The target is a bacterial ABC transporter domain-containing protein.

Target sequence: MALLKTVNLRKQFGETRACDGVNFVVNKGEFLSLVGSNGAGKTTLVNLISAHLQPDSGQILFDDRDITFTTVTDRIKAGIVRSFQIVNLFDGLSVFDNVALSIFSRDGKAVQMAALADHDYDVRREAIEVLGEFGLTNKIEVPAGGLAQGERKLLDVAVAYALRPRLLFLDEPTSGVSTHEKAQIMDTVSSVVRRGMVTAVVIEHDMDVVFRYSDRIVMMHEGSFLADGTPDEIRANKGVASILLGAPLAS

Starting minibinder: MEELLEAFERKMKRLLKEISKRFKKVDDLLKEIFDNKNDDDGGSEDDVKEFEEEFKEFMRMLKFFSVKMGEYKALLEALDEEEKKQ

Co-folded model of the target and the binder:
Amino acid sequence: MALLKTVNLRKQFGETRACDGVNFVVNKGEFLSLVGSNGAGKTTLVNLISAHLQPDSGQILFDDRDITFTTVTDRIKAGIVRSFQIVNLFDGLSVFDNVALSIFSRDGKAVQMAALADHDYDVRREAIEVLGEFGLTNKIEVPAGGLAQGERKLLDVAVAYALRPRLLFLDEPTSGVSTHEKAQIMDTVSSVVRRGMVTAVVIEHDMDVVFRYSDRIVMMHEGSFLADGTPDEIRANKGVASILLGAPLAS
Amino acid sequence: MEELLEAFERKMKRLLKEISKRFKKVDDLLKEIFDNKNDDDGGSEDDVKEFEEEFKEFMRMLKFFSVKMGEYKALLEALDEEEKKQ
């Protein structure tokens, strides 16, 4: 069942057609990687879906509802969450406070004295539980600005996950970390997201990560899709696999 | 004893009003940061600093409130049990 669809989605910046009539379909429960060179349109597509950009034309459908003109806040309430854009992590807040903020934002506010205290306990308990899933309970009181880069990547996802998304966009969750850490981060992220039954779209450049963790790989080029298939289907397409895995195409 | 409980309740009601006011401010600041898609990374640095300070104070006041409500609830339970036993 399709969770997200775009219909002839277009966005142009000067002469560059960043999205050139994109028809993107994301099915419920998929863990999908969106790949391609810088400038291929990946970030623009995600910005359009998350409402950080407005399309020039076309539609965005979520759960068969047209959300094309809704705000970022409306998209988050509908369950479309992007880790990179929600969280330029609040560096001055602790790890705990960053996660608690997401939960308070998600739940809104109780107005009665006893209900407020019970809700506070529930939020704090859930924040600890989420941080436990991401392996960050030993850093609860640390300001987010004091975290190592790999820990920041995990916190970025944890904050987005705490919003209980239906569709989660992860923007280069392993960028800037060591080769050793990439597998650790993706093992954690993939495990938590799948256990939470969250549909995920991951922008990634590391093809070992992409082929190891993805149910489906979608390749963008110059504002359009060049390939869309399972890892096995992509491997079977020698031309596409050659481009993605670094082998010369002519060979 | 009843006068002490009433004084406690008045203090907690006032604190609840302050917490609610701060939460609304926190919520409004957060919406401005995320809905404002301007060129300065989703908001000015001053707005982010203001939000962080307000959220820290909200969390501090809420924790204080929650602890005090737990103490109050425990006191009421102890008094109720004492009346049943006597």

All structures and binding effects described here are predicted by computation rather than measured in a laboratory.

Q: The starting design is the first parent, the design each round mutates and is compared with. Its loop residue K37 has no steady target contact, while in helix 2, E52 lies against target F90, G92 and L93 and hydrogen-bonds to the G92 backbone, and L62 meets target F104, L116 and D120. What do K37W, E52V and L62W do?

A: The variant ranks lower, with no reliable pose. Valine cannot make the glutamate's hydrogen bond, and tryptophan may crowd the leucine's site, but the three effects cannot be separated.

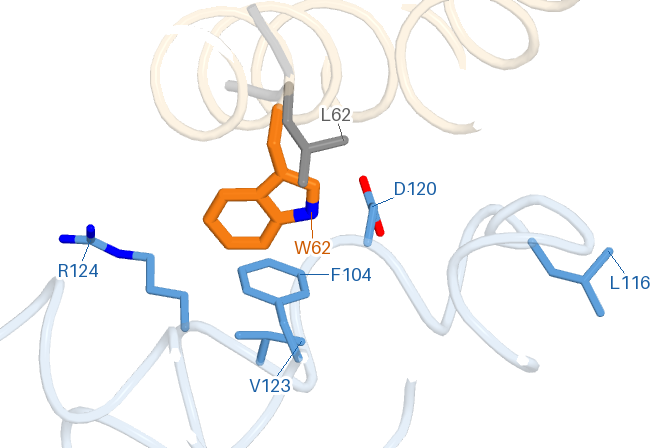
Binder mutation L62W near target F104, L116 and D120, with the old side chain gray, the new one orange and target residues blue. Dashes in these pictures mark polar contacts in a single prediction; the text counts only contacts that most of the models share.

Q: Binder F51, in helix 2, rests on target F90 and L101. How does F51Y fare?

A: It ranks lower and cannot be placed confidently on the target. Tyrosine adds only a hydroxyl, which may be unwelcome between two nonpolar side chains.

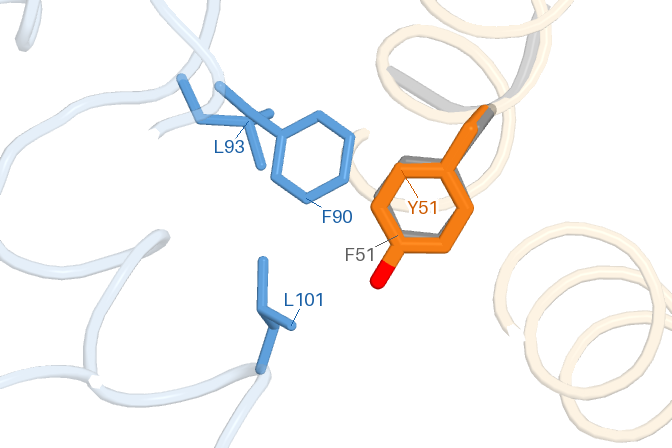
F51Y beside target F90, L93 and L101.

Q: Binder E52 hydrogen-bonds to the target G92 backbone, and F58, further along helix 2, leans on target F104. What follows from E52R with F58Y?

A: The pair ranks far lower, and its binding mode is uncertain. Either the reversed charge at 52 or a hydroxyl beside F104 could be responsible.

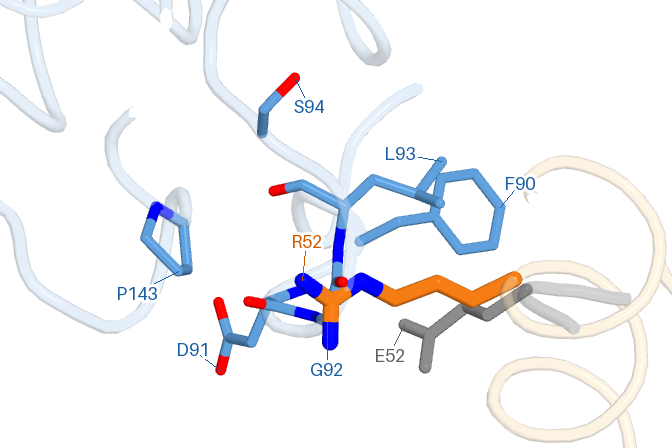
E52R, overlaid on the parent's pose, near target F90, D91, G92 and L93.

Q: In binder helix 1, M12 grazes target M113 and I19 grazes target L116. F55, in helix 2, covers target L93, D97 and L101. Where do M12Y, I19K and F55L leave the design?

A: It ranks far lower, without a dependable pose. Leucine may cover less surface than the ring, and lysine brings charge near a nonpolar patch, though neither is tested alone.

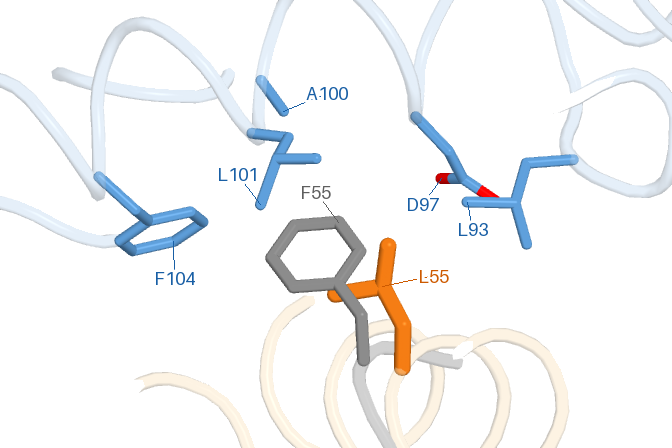
F55L among target L93, D97, L101 and F104.

Q: Binder L62 sits against target F104, L116 and D120, and F65, a turn later, against target M113 and L116. What about L62R and F65M?

A: Together they rank lower, and no trustworthy pose emerges. Arginine could in principle pair with D120, but its charge may suit F104 and L116 poorly. Methionine also gives up a broad, flat packing surface.

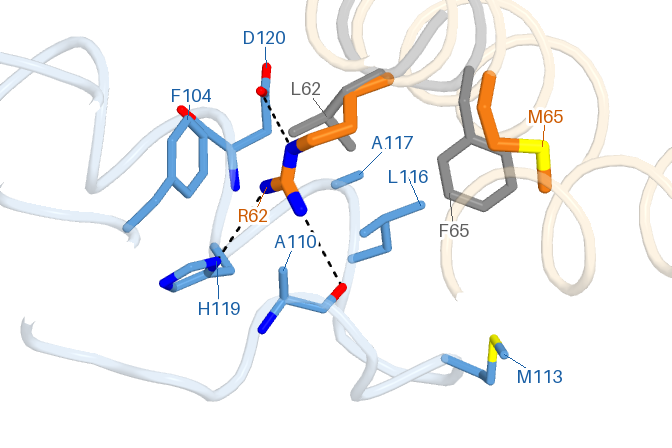
L62R and F65M near target F104, M113, L116 and D120.

Q: Binder F34, in helix 1, only brushes target V72, Q85 and V87, and M61, in helix 2, has no lasting target contact. What comes of F34W and M61L?

A: This design ranks higher and becomes the parent. W34 settles against target T73, I76 and I86, while L61 stays clear of the target. Binder K13, F23 and L30 gain contacts with target M113, F104 and L101, respectively. The larger ring plausibly reaches a surface that phenylalanine could not, although L61 may help through the binder's own packing.

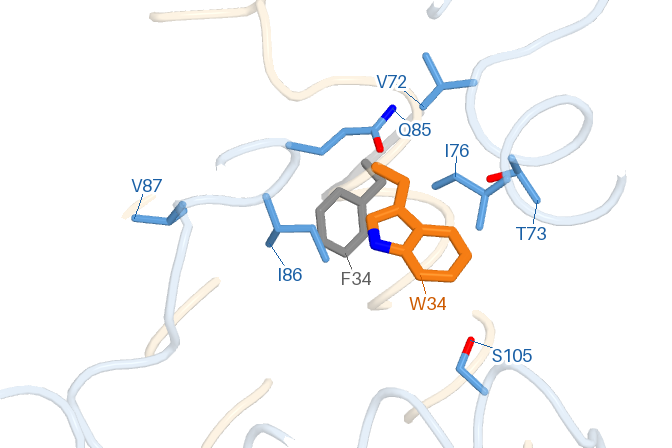
F34W near target V72, T73, I76 and I86.

Q: Binder L16, in helix 1, touches target M113. How does L16A compare?

A: Alanine ranks higher, so it is carried forward. A16 still touches M113, and binder F65 now also reaches target A117, though binder K37 loses hydrogen bonds to the backbone of target F84 and Q85. A smaller side chain may let the helices sit more comfortably around M113.

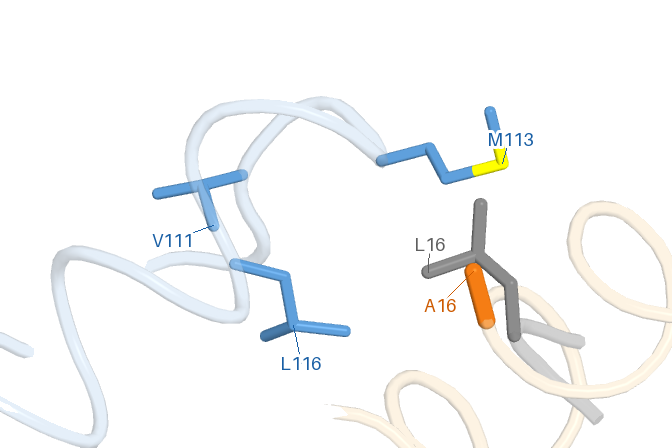
L16A beside target V111, M113 and L116.

Q: Binder K37 makes no steady target contact, and F58 rests on target F104. S66, in helix 2, meets target A117, D120 and Y121, hydrogen-bonding to the latter two. What happens with K37P, F58W and S66G?

A: The result ranks lower. P37 finds target H52 and W58 stays on F104, but G66 holds no steady contact. Binder K13 and K63 also lose touch with target M113 and R124. Glycine is a likely cost, since it removes the serine hydroxyl and tends to loosen a helix, but it is not isolated here.

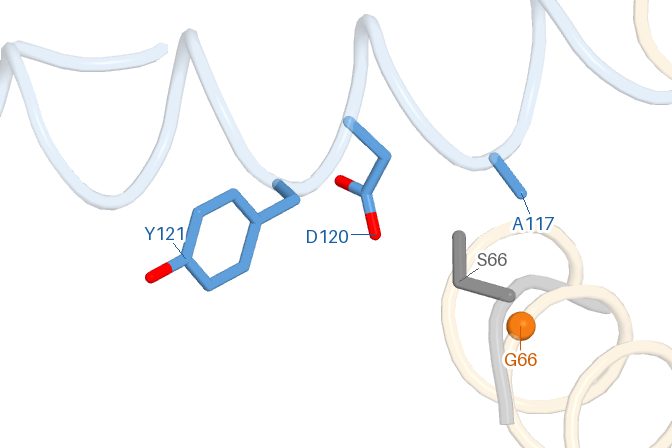
S66G next to target A117, D120 and Y121.

Q: Binder D35, in helix 1, hydrogen-bonds to the side chain and backbone of target T73, and M59, in helix 2, lies on target F104. What is the effect of D35N and M59R?

A: These mutations rank lower. N35 keeps both hydrogen bonds. R59 trades the F104 contact for salt bridges with target D97 and D120, but sits close to the positive target R124, and binder S66 loses its contacts with A117 and Y121. The repulsion and lost packing may outweigh the new ion pairs.

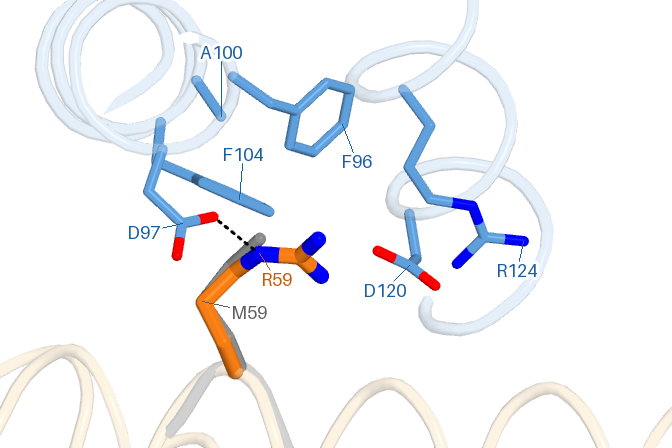
M59R among target D97, F104, D120 and R124.

Q: In binder helix 1, A16 touches target M113 and I33 touches target F90, while F55 now spans target L93, D97, L101 and F104. How do A16M, I33S and F55L turn out?

A: The design ranks far lower. M16 spreads over target V111, Q112, M113 and L116, and binder D27 gains a hydrogen bond to target S105. However, S33 leaves F90, and L55 keeps only L93 and L101. Thinner packing across this hydrophobic surface is a plausible cause, and renewed bulk at 16 may add to it.

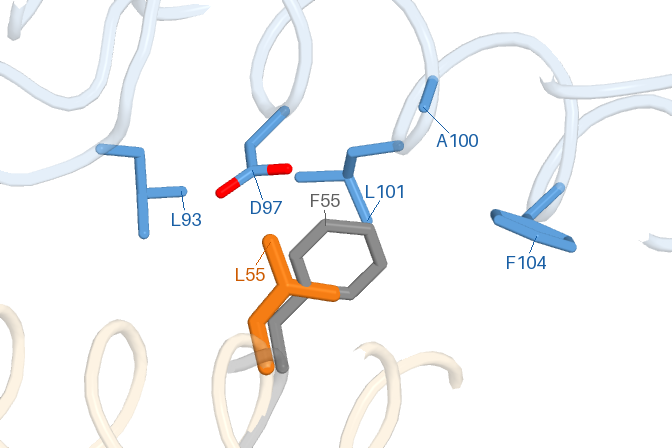
F55L with target L93, D97, L101 and F104.

Q: Binder F23, in helix 1, lies on target F104 and G108, E52 on target F90, G92 and L93, and F65 on target M113, L116 and A117. What do F23H, E52Y and F65Y bring?

A: This combination ranks far lower, and the binder shifts on the target. Y52 keeps its neighbors and hydrogen-bonds to the backbone of both D91 and G92, but H23 is left skimming the surface and Y65 retains only L116. Binder V48 loses target F90, F55 loses F104, and K56 loses its bond to G92. The disruption seems spread along the interface, with no single mutation clearly at fault.

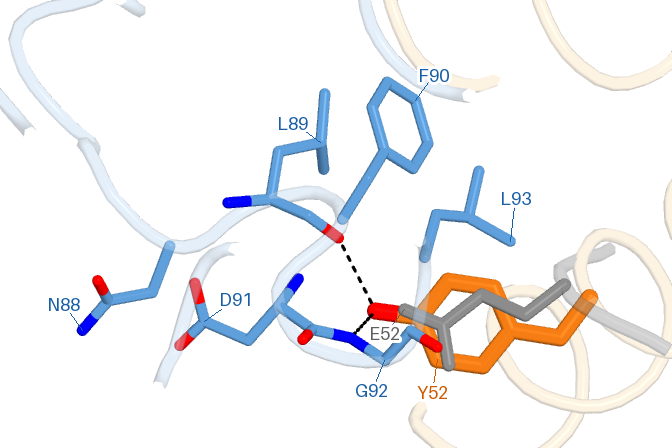
E52Y near target F90, D91, G92 and L93.

Q: In the current parent, binder F51 still rests on target F90 and L101. How does F51Y do in this setting?

A: It ranks about level with the parent and is not kept. Y51 has the same two partners. Binder D27 and E52 gain hydrogen bonds to target S105 and the D91 backbone, while K63 loses target R124. The ring appears to do the same job, with no evident benefit from the hydroxyl.

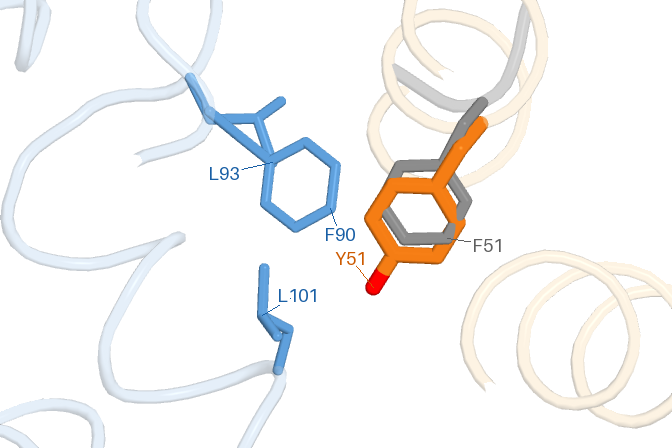
F51Y with target F90, L93 and L101.

Q: Along binder helix 1, K13 touches target M113, F23 lies on target F104 and G108, and K31 meets target T73 close to the like charge of target K77. What results from K13R, F23K and K31E?

A: The trio ranks higher and is the new parent. R13 keeps M113, K23 lies along F104 and hydrogen-bonds to its backbone, and E31 keeps T73 while forming a salt bridge with K77. Binder K63 and M69 lose contact with target R124 and A117. Turning repulsion into attraction at 31 is an appealing explanation, but the new bond at 23 or the arginine at 13 could matter too.

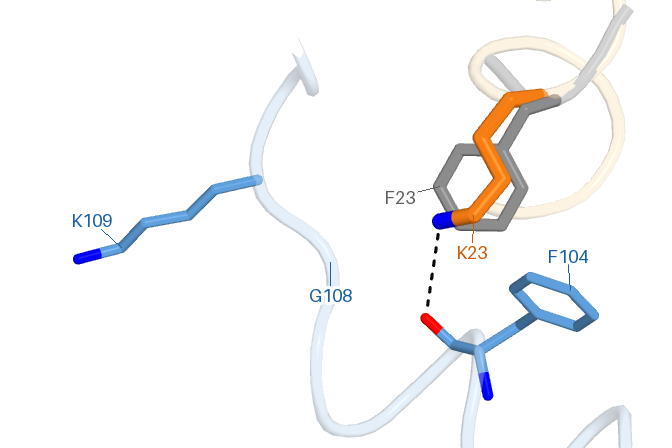
F23K beside target F104, G108 and K109.

Q: With those mutations in place, binder F51 remains against target F90 and L101. What does F51Y do here?

A: This time it ranks lower. Y51 touches the same residues, so the contacts do not explain the drop. Across three parents, tyrosine at best ties with phenylalanine, perhaps because its hydroxyl has little to gain among nonpolar neighbors.

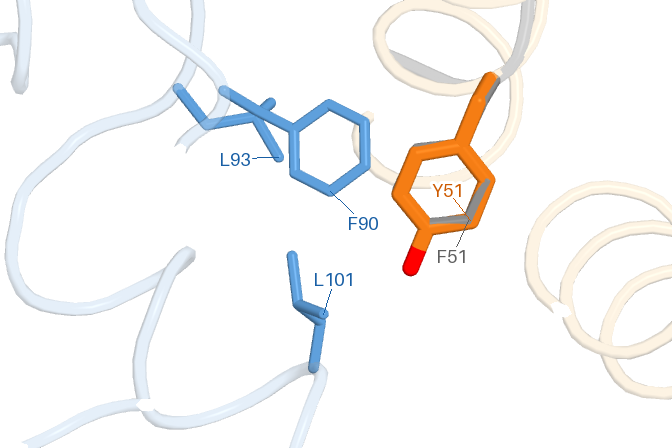
F51Y near target F90, L93 and L101.

Q: Binder W34 sits on target T73 and I76, and D41, in the loop, has no steady target contact. Where do W34M and D41P land?

A: They rank lower. Neither new residue keeps a target contact. Binder E31 loses T73 and its salt bridge to K77, and K23 loses its bond to the F104 backbone, although K63 and M69 regain their partners. This suggests that tryptophan steadies this end of helix 1 on the target, but proline may also alter the loop.

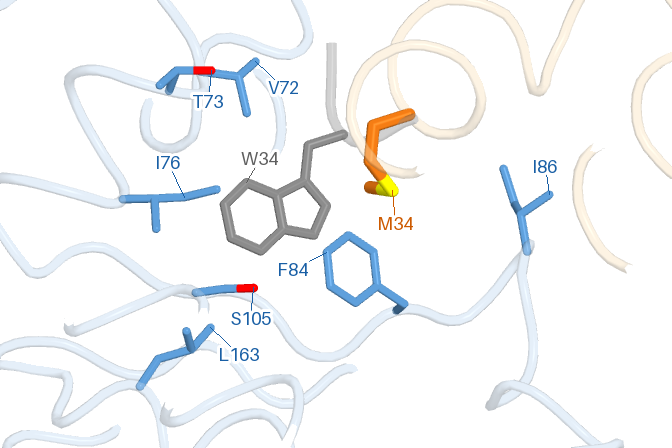
W34M near target V72, T73, I76 and I86.

Q: Binder K17, in helix 1, has no lasting target contact, F51 rests on target F90 and L101, and K63, in helix 2, just brushes target D120 and R124. What is the outcome of K17R, F51Y and K63N?

A: The variant ranks far lower and has no convincing pose. Since F51Y alone costs less in this parent, the other mutations probably contribute. Asparagine may weaken helix 2, but without a pose that remains a guess.

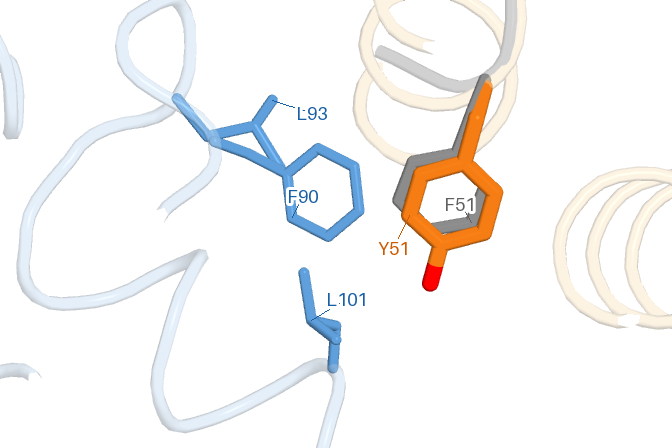
F51Y, overlaid on the parent's pose, beside target F90, L93 and L101.

The best design overall carries K13R, L16A, F23K, K31E, F34W and M61L. It ranks far higher than the start, and its interface is predicted with confidence.

Final sequence: MEELLEAFERKMRRLAKEISKRKKKVDDLLEEIWDNKNDDDGGSEDDVKEFEEEFKEFMRLLKFFSVKMGEYKALLEALDEEEKKQ

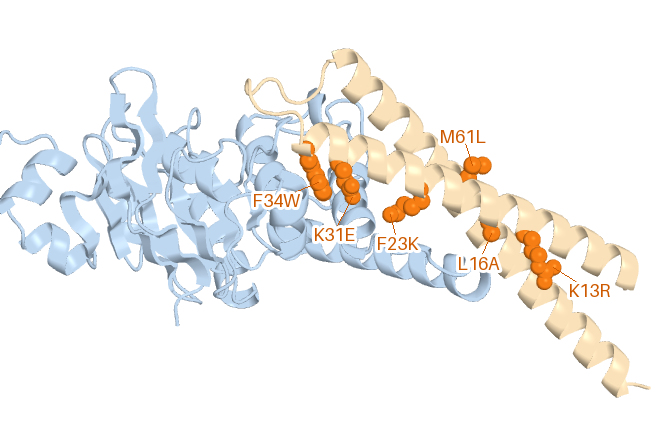
The final complex, with the target pale blue, the binder pale orange and side chains that differ from the start as orange spheres.

The predictions favor a binder that covers the target's hydrophobic surface at F90, L93, L101, F104, M113 and L116. Helix 2 does much of this with phenylalanines at 51, 55, 58 and 65, plus V48, M59 and L62, while helix 1 adds I19, L30 and I33. Beside target M113, a small residue is preferred at binder position 16.

Around that surface, the favored design places a large aromatic ring at 34 against target T73 and I76, an acid at 31 facing target K77, and a lysine at 23 reaching the F104 backbone. It keeps hydrogen bonds from binder D35 to target T73, from E52 and K56 to the G92 backbone, and from S66 to D120. Of the adopted mutations, only L16A is supported on its own.

The predictions argue against adding hydroxyls to the interface phenylalanines, shrinking F55 or W34, putting arginine at 59 or 62, and replacing E52 or S66. Apart from F51Y, these warnings come from combined mutations and are less certain. Extra hydrogen bonds and salt bridges do not appear to compensate when hydrophobic packing is lost in several places.